Side-chain edits in a minibinder against UPF0235 protein E3J90_06035

The starting design is an 89-residue minibinder that lays its first and third helices and an N-terminal loop against a largely beta-stranded face of its target, UPF0235 protein E3J90_06035 from a Candidatus Lokiarchaeota archaeon. All structures and outcomes here are computed predictions, not assay results.

Target sequence: MVFFEDSSERTIFLKIRVKTNSKVQKISFNQLTDTWISINVKSKPVKNKANKELIKLLSKKLNIATNQIQIIAGPKNASKTIQIRFYQDISKSKILEKLAN

Starting design: SDDGVTFQYPAMRRLVRRSTRDVARRVASGRYSGAVAAEMTRRRDRMVSAFRRVQRLRRAGASSAALADAGERTLERLAELLEVLNANG

This is the structural model for those sequences.
Amino acid sequence: MVFFEDSSERTIFLKIRVKTNSKVQKISFNQLTDTWISINVKSKPVKNKANKELIKLLSKKLNIATNQIQIIAGPKNASKTIQIRFYQDISKSKILEKLAN
Amino acid sequence: SDDGVTFQYPAMRRLVRRSTRDVARRVASGRYSGAVAAEMTRRRDRMVSAFRRVQRLRRAGASSAALADAGERTLERLAELLEVLNANG
Repeated sequence: MVFFEDSSERTIFLKIRVKTNSKVQKISFNQLTDTWISINVKSKPVKNKANKELIKLLSKKLNIATNQIQIIAGPKNASKTIQIRFYQDISKSKILEKLAN
Repeated sequence: SDDGVTFQYPAMRRLVRRSTRDVARRVASGRYSGAVAAEMTRRRDRMVSAFRRVQRLRRAGASSAALADAGERTLERLAELLEVLNANG
């Protein structure tokens, strides 16, 4: 599963593999078979820029503020775990739909 | 601090502490069967054990790769614990 949830805290944890220096921003995953979400970002492999672009992309896709998004594992690694806190109850299927579109 | 590196250790420590307290609270409540309470405790212990390895590697100045792997193990154990906690509300 590409993310896991803390239901009592309205929190999800996304499992992300980031590819830098890409021609376009792209989010790719198969929710049935994948354990990681692949995200292509345009930033060069300078960790501050790629992480900032990643957070902005997720903020836009999920229609949430950037302060709701925190990288909690692998900030200097292509494989990252990202904590996202929501202010309201959320559905797993709606999150996956937003990330796919 | 916004140096582009979100602090994984303080955030991970916070998650481990919070979930550990939640398990303690649930076990003390007496709400759950002995089998369920034991499973919560076992998964909490596995998560804490994995996090102690993160702490040891950090103190030893281990490589980024080693720290990332240990951190990933801790988050896997947290996910397993959250399965039981979510299922038992």

The binder's Leu15 rests on target Phe13, Leu75 on target Ile72 and Thr81, and Ala79 and Leu82 on target Phe4, with polar contacts alongside. Below, residues belong to the binder unless marked as the target's. Each step edits the baseline, the best design so far, and only improvements carry forward.

1. Q: Does Arg18Tyr confer improved recognition of the target? A: No, predicted recognition worsens greatly. Arg18, in helix 1, forms a salt bridge with target Glu9. Neutral tyrosine cannot replace that charge, which may be why the variant has no reliable pose.

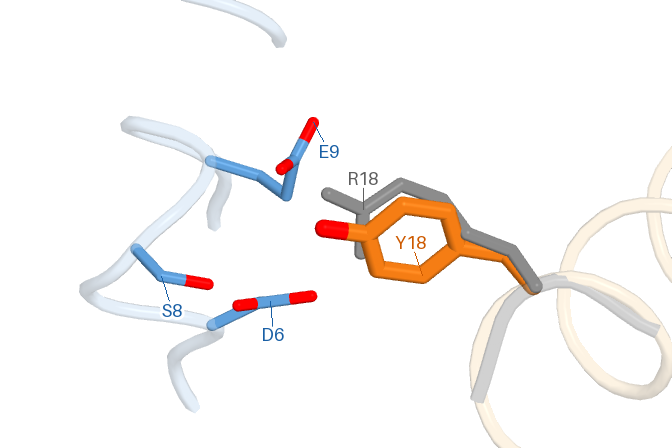
Arg18Tyr is overlaid on the earlier pose, with the old side chain gray, the new one orange, and target Asp6, Ser8 and Glu9 blue. The close-ups each come from a single predicted structure, whose polar contacts are dashed; only those that persist from model to model count as bonds in the text.

2. Q: Would swapping the baseline for the Asp3Lys and Leu75Val variant improve our hit? A: No, it is predicted to be a lateral change. Loop position 3 loses a faint contact with target Asn48. In helix 3, valine keeps target Thr81 and trades target Ile72 for Phe4, suggesting that a smaller hydrophobic group can serve.

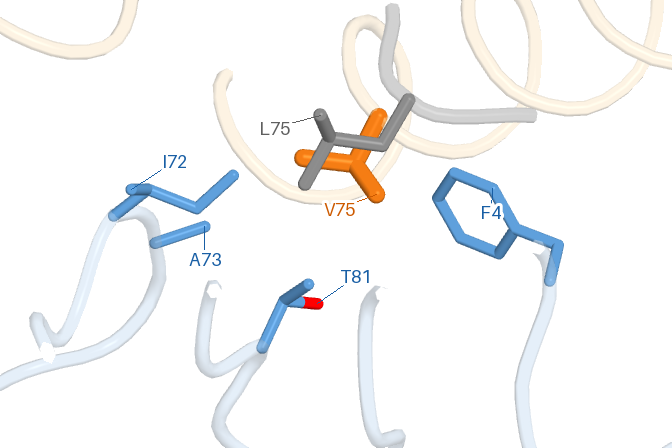
Leu75Val is shown with target Phe4, Ile72, Ala73 and Thr81.

3. Q: Would the Asp22Arg and Gly89Gln variant bind more weakly than the baseline, or more strongly? A: More strongly, by prediction. Asp22 in helix 1 has no steady partner, whereas arginine forms a salt bridge with target Asp6 and a hydrogen bond to target Ser8. Terminal Gln89 only grazes target Ser7 and Ser8. Charge matching is a plausible cause, though neither edit is tested alone. Both carry forward.

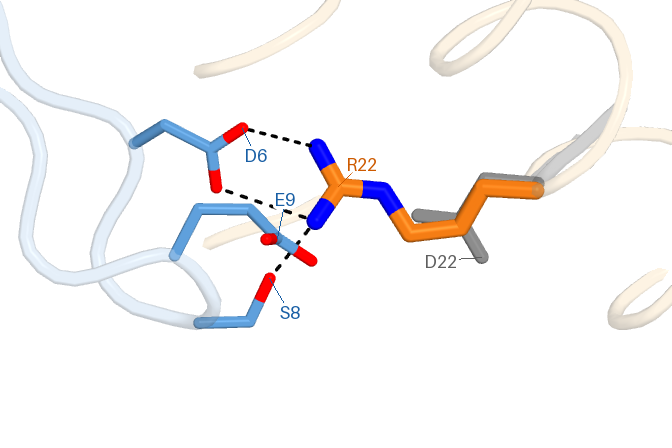
Asp22Arg is shown with target Asp6, Ser8 and Glu9.

4. Q: How does Val5Asp compare with the baseline in affinity? A: It is predicted to outperform the baseline, and is kept. In the baseline model, this loop valine lies against target Asn48, Asn51, Lys52 and Ile55. Aspartate instead brushes target Gly74 and Pro75, while Gln8 gains a backbone hydrogen bond with target Ile72. The benefit may come from repositioning the loop.

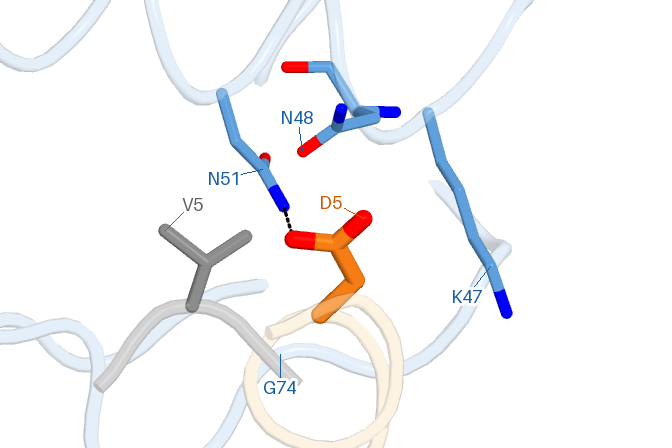
Val5Asp is shown near target Lys47, Asn48, Asn51 and Gly74, with the old binder overlaid on the new pose.

5. Q: Does Asn86Val improve recognition of the target? A: No, computed recognition falls sharply. Asn86, in helix 3, hydrogen-bonds to the backbone of target Glu5 and Ser7 and to that serine's side chain. Valine's side chain cannot make such bonds, a likely reason that no dependable pose emerges.

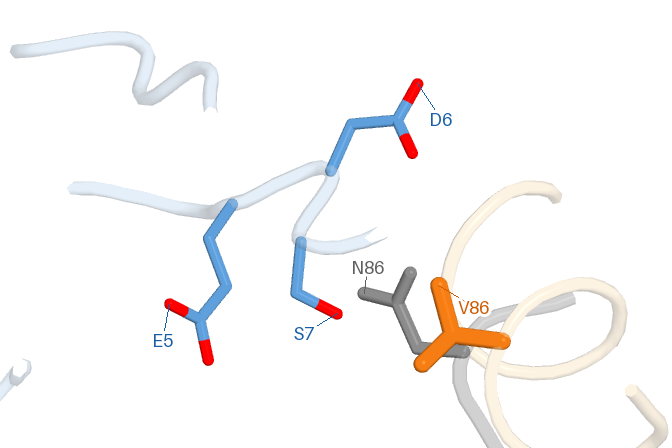
Asn86Val is shown with target Glu5, Asp6 and Ser7.

6. Q: Would adopting Asp5Trp and Asn86Leu improve our hit? A: No, a large setback is predicted. The binder cannot be placed with confidence. Tryptophan adds bulk at a lightly engaged loop position, and leucine removes the hydrogen-bonding amide. Step 5 suggests the latter could suffice, but the effects are not separated.

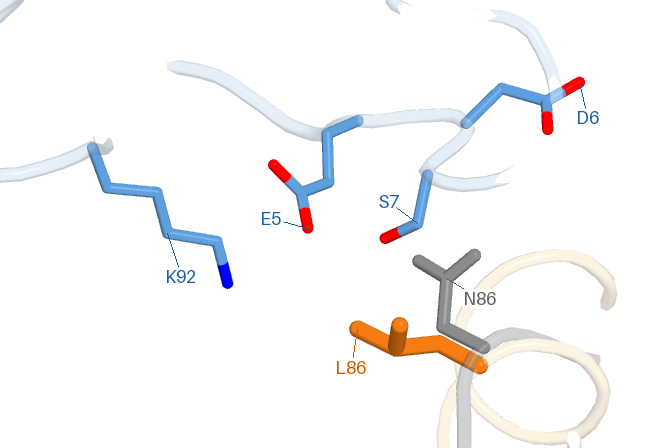
Asn86Leu is overlaid on the earlier pose near target Glu5, Asp6 and Ser7.

7. Q: Would Asp5Pro with Arg14Trp weaken binding or strengthen it? A: Weaker binding is expected. Arg14, in helix 1, sits near the like-charged target Arg85. Tryptophan removes that repulsion, but neither it nor Pro5 finds a lasting contact, and Ala11 leaves target Ile72. Either edit could be responsible.

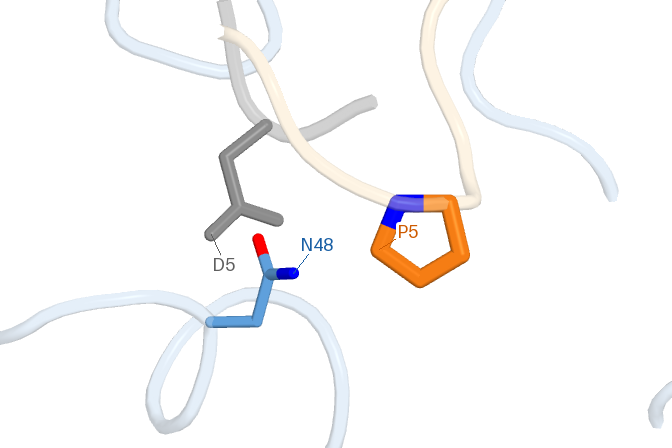
Asp5Pro is shown near target Asn48, with the old binder overlaid on the new pose.

8. Q: How does the affinity of Leu78Val compare with the baseline's? A: It is predicted to fall short. Leu78, in helix 3, presses against target Phe4, which the shorter valine scarcely reaches. Gln8 also loses its backbone bond with target Ile72. Side-chain length appears to matter here.

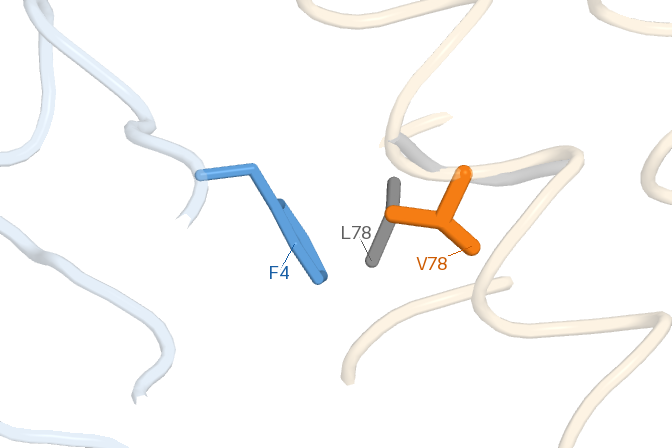
Leu78Val is shown with target Phe4.

9. Q: Do Ala11Thr and Ala79Leu confer improved recognition? A: No, modelled recognition is far worse. Position 11, in helix 1, trades packing against target Ile72 for a hydrogen bond to target Gln70. Position 79, in helix 3, now reaches target Phe13 and Lys15 as well as Phe4. The binder shifts, however, parting Gln8 from target Ile72 and breaking Arg22's bond to target Ser8. Extra bulk at either site may unseat it.

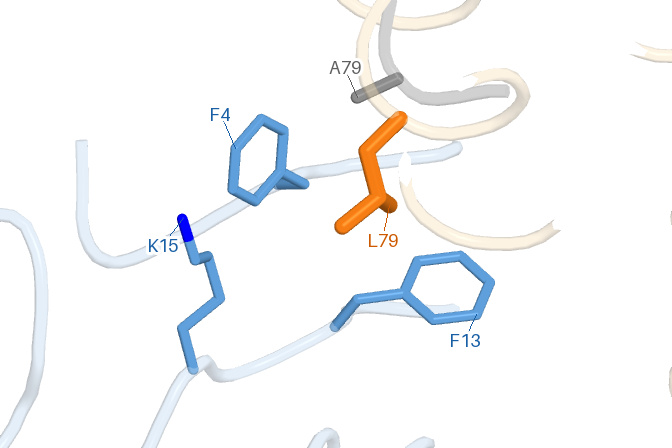
Ala79Leu is shown with target Phe4, Phe13 and Lys15.

10. Q: Would swapping the baseline for Asn86Met improve our hit? A: No, the prediction is a severe setback. Methionine is flexible but cannot reproduce the amide's bonds to target Glu5 and Ser7, and the pose is uncertain. This again suggests a need for polar bonding.

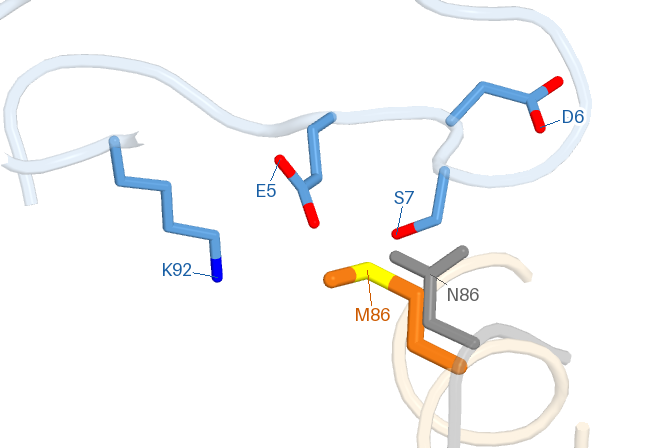
Asn86Met is overlaid on the earlier pose near target Glu5, Asp6 and Ser7.

11. Q: Would the Gly4Asp and Glu80Gln variant bind more weakly or more strongly? A: Probably neither; predicted binding is roughly equal. Asp4 gives the loop a new contact with target Lys76, without evident benefit. Position 80, in helix 3, has no steady partner before or after.

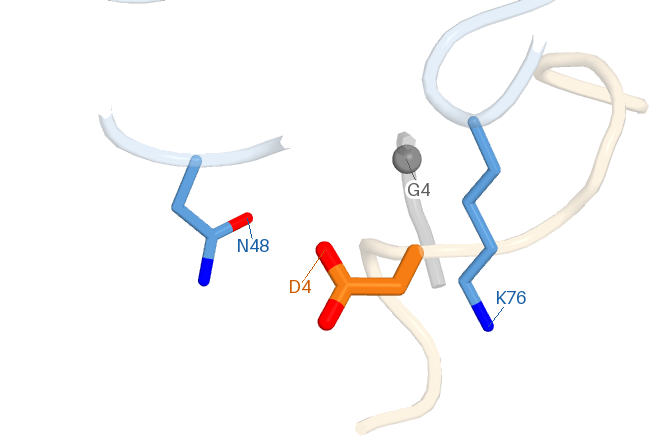
Gly4Asp is shown near target Asn48 and Lys76, with the old binder overlaid on the new pose.

12. Q: How does Leu75Asn compare with the baseline in affinity? A: It falls far short in the prediction. Leucine covers target Ile72 and Thr81, while the variant finds no convincing pose. Since valine is tolerated in step 2, polarity is a likelier problem than size.

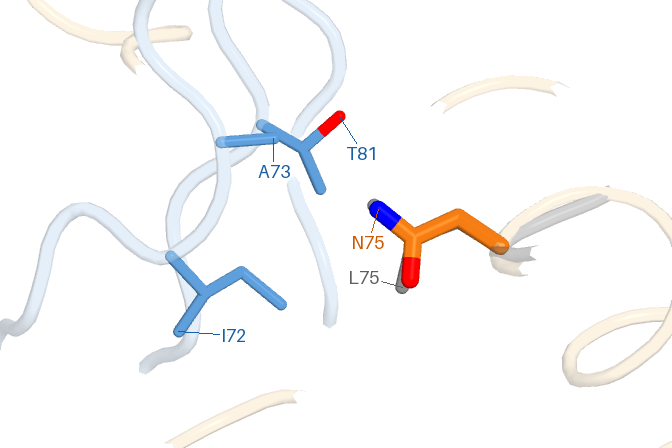
Leu75Asn is overlaid on the earlier pose near target Ile72, Ala73 and Thr81.

13. Q: Does Arg22Lys improve recognition? A: No, predicted recognition is essentially unaffected. Lysine keeps the links to target Asp6 and Ser8 and adds a salt bridge with target Glu9. Either positive side chain seems to suit this acidic patch, and Arg22 stays.

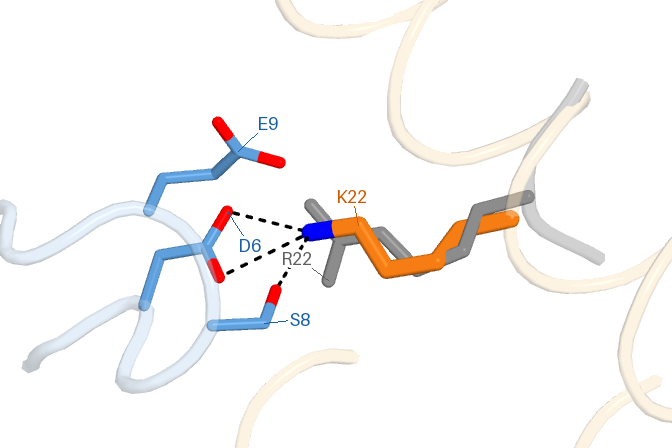
Arg22Lys is shown with target Asp6, Ser8 and Glu9.

14. Q: Would adopting Gln8Asn improve our hit? A: Yes, an improvement is predicted, and it becomes the baseline. The shorter loop residue gives up target Ile71 but keeps its packing and backbone bond with target Ile72. Ala11 loses that isoleucine, while Asp5 gains a salt bridge with target Lys76, perhaps because the loop settles more favorably.

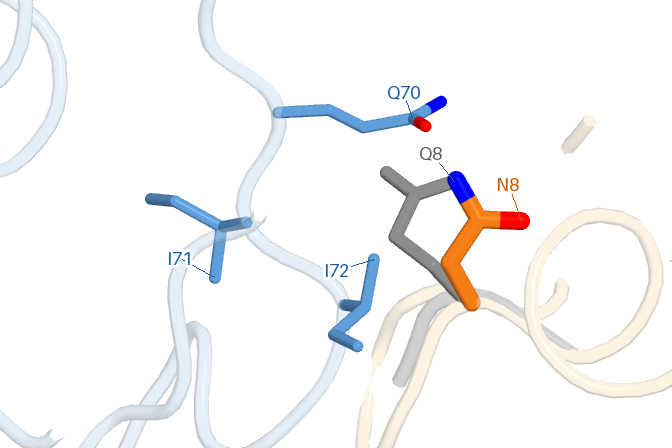
Gln8Asn is shown with target Gln70, Ile71 and Ile72.

15. Q: Would Asn8Tyr bind more weakly than the baseline, or more strongly? A: More weakly, as modelled. Tyrosine retains the backbone bond and adds packing against target Gln70, and Ala11 regains target Ile72. Yet Asp5 loses its salt bridge with target Lys76, which may outweigh those gains.

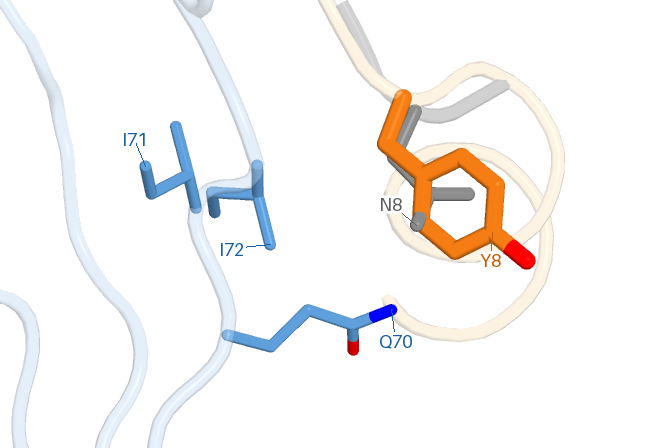
Asn8Tyr is shown with target Gln70, Ile71 and Ile72.

16. Q: How does Leu78Gln with Leu82Glu compare with the baseline in affinity? A: It is predicted to fall far short. Both helix 3 leucines lie against target Phe4, and Leu82 also meets target Asp6. The variant has no trustworthy pose, plausibly because polar groups cover the ring poorly and glutamate repels the aspartate. Each edit's share is unknown.

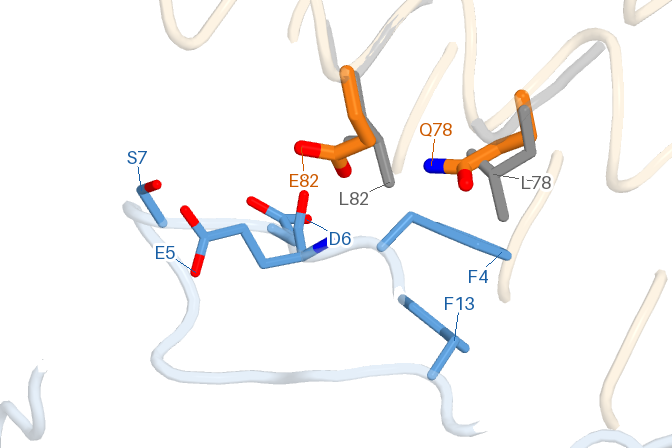
Leu78Gln and Leu82Glu are overlaid on the earlier pose near target Phe4, Asp6 and Phe13.

The best design is that of step 14, carrying Val5Asp, Gln8Asn, Asp22Arg and Gly89Gln. It is predicted to bind far better than the start, with a confidently modelled interface.

Final design: SDDGDTFNYPAMRRLVRRSTRRVARRVASGRYSGAVAAEMTRRRDRMVSAFRRVQRLRRAGASSAALADAGERTLERLAELLEVLNANQ

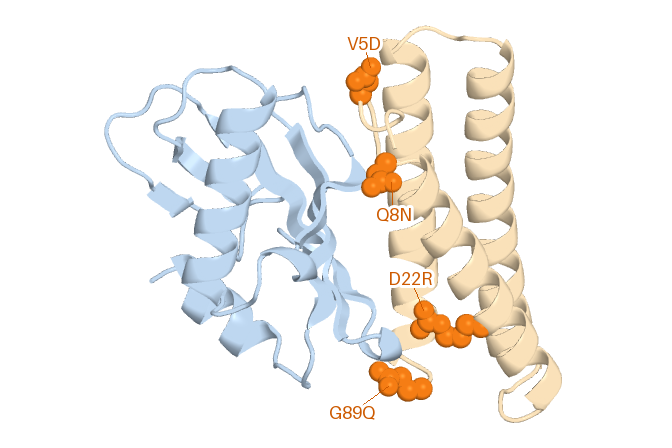
The final complex shows the target in pale blue and the binder in pale orange, with side chains that differ from the start as orange spheres.

Against this target, the predictions favor a hydrophobic center: Leu78, a small Ala79 and Leu82 around target Phe4, Leu15 on target Phe13, and leucine or valine at 75. Beside it, they favor Asn86 bonding to the target backbone, with Arg18 and either arginine or lysine at 22 facing target Glu9 and Asp6. In the loop, they favor Asp5 near target Lys47 and Lys76, a compact Asn8, and backbone pairing with target Ile72 and Gly74. They disfavor nonpolar replacements at 86, tyrosine at 18 or 8, shortening Leu78, polar groups in the center, and enlarging positions 11 and 79 together.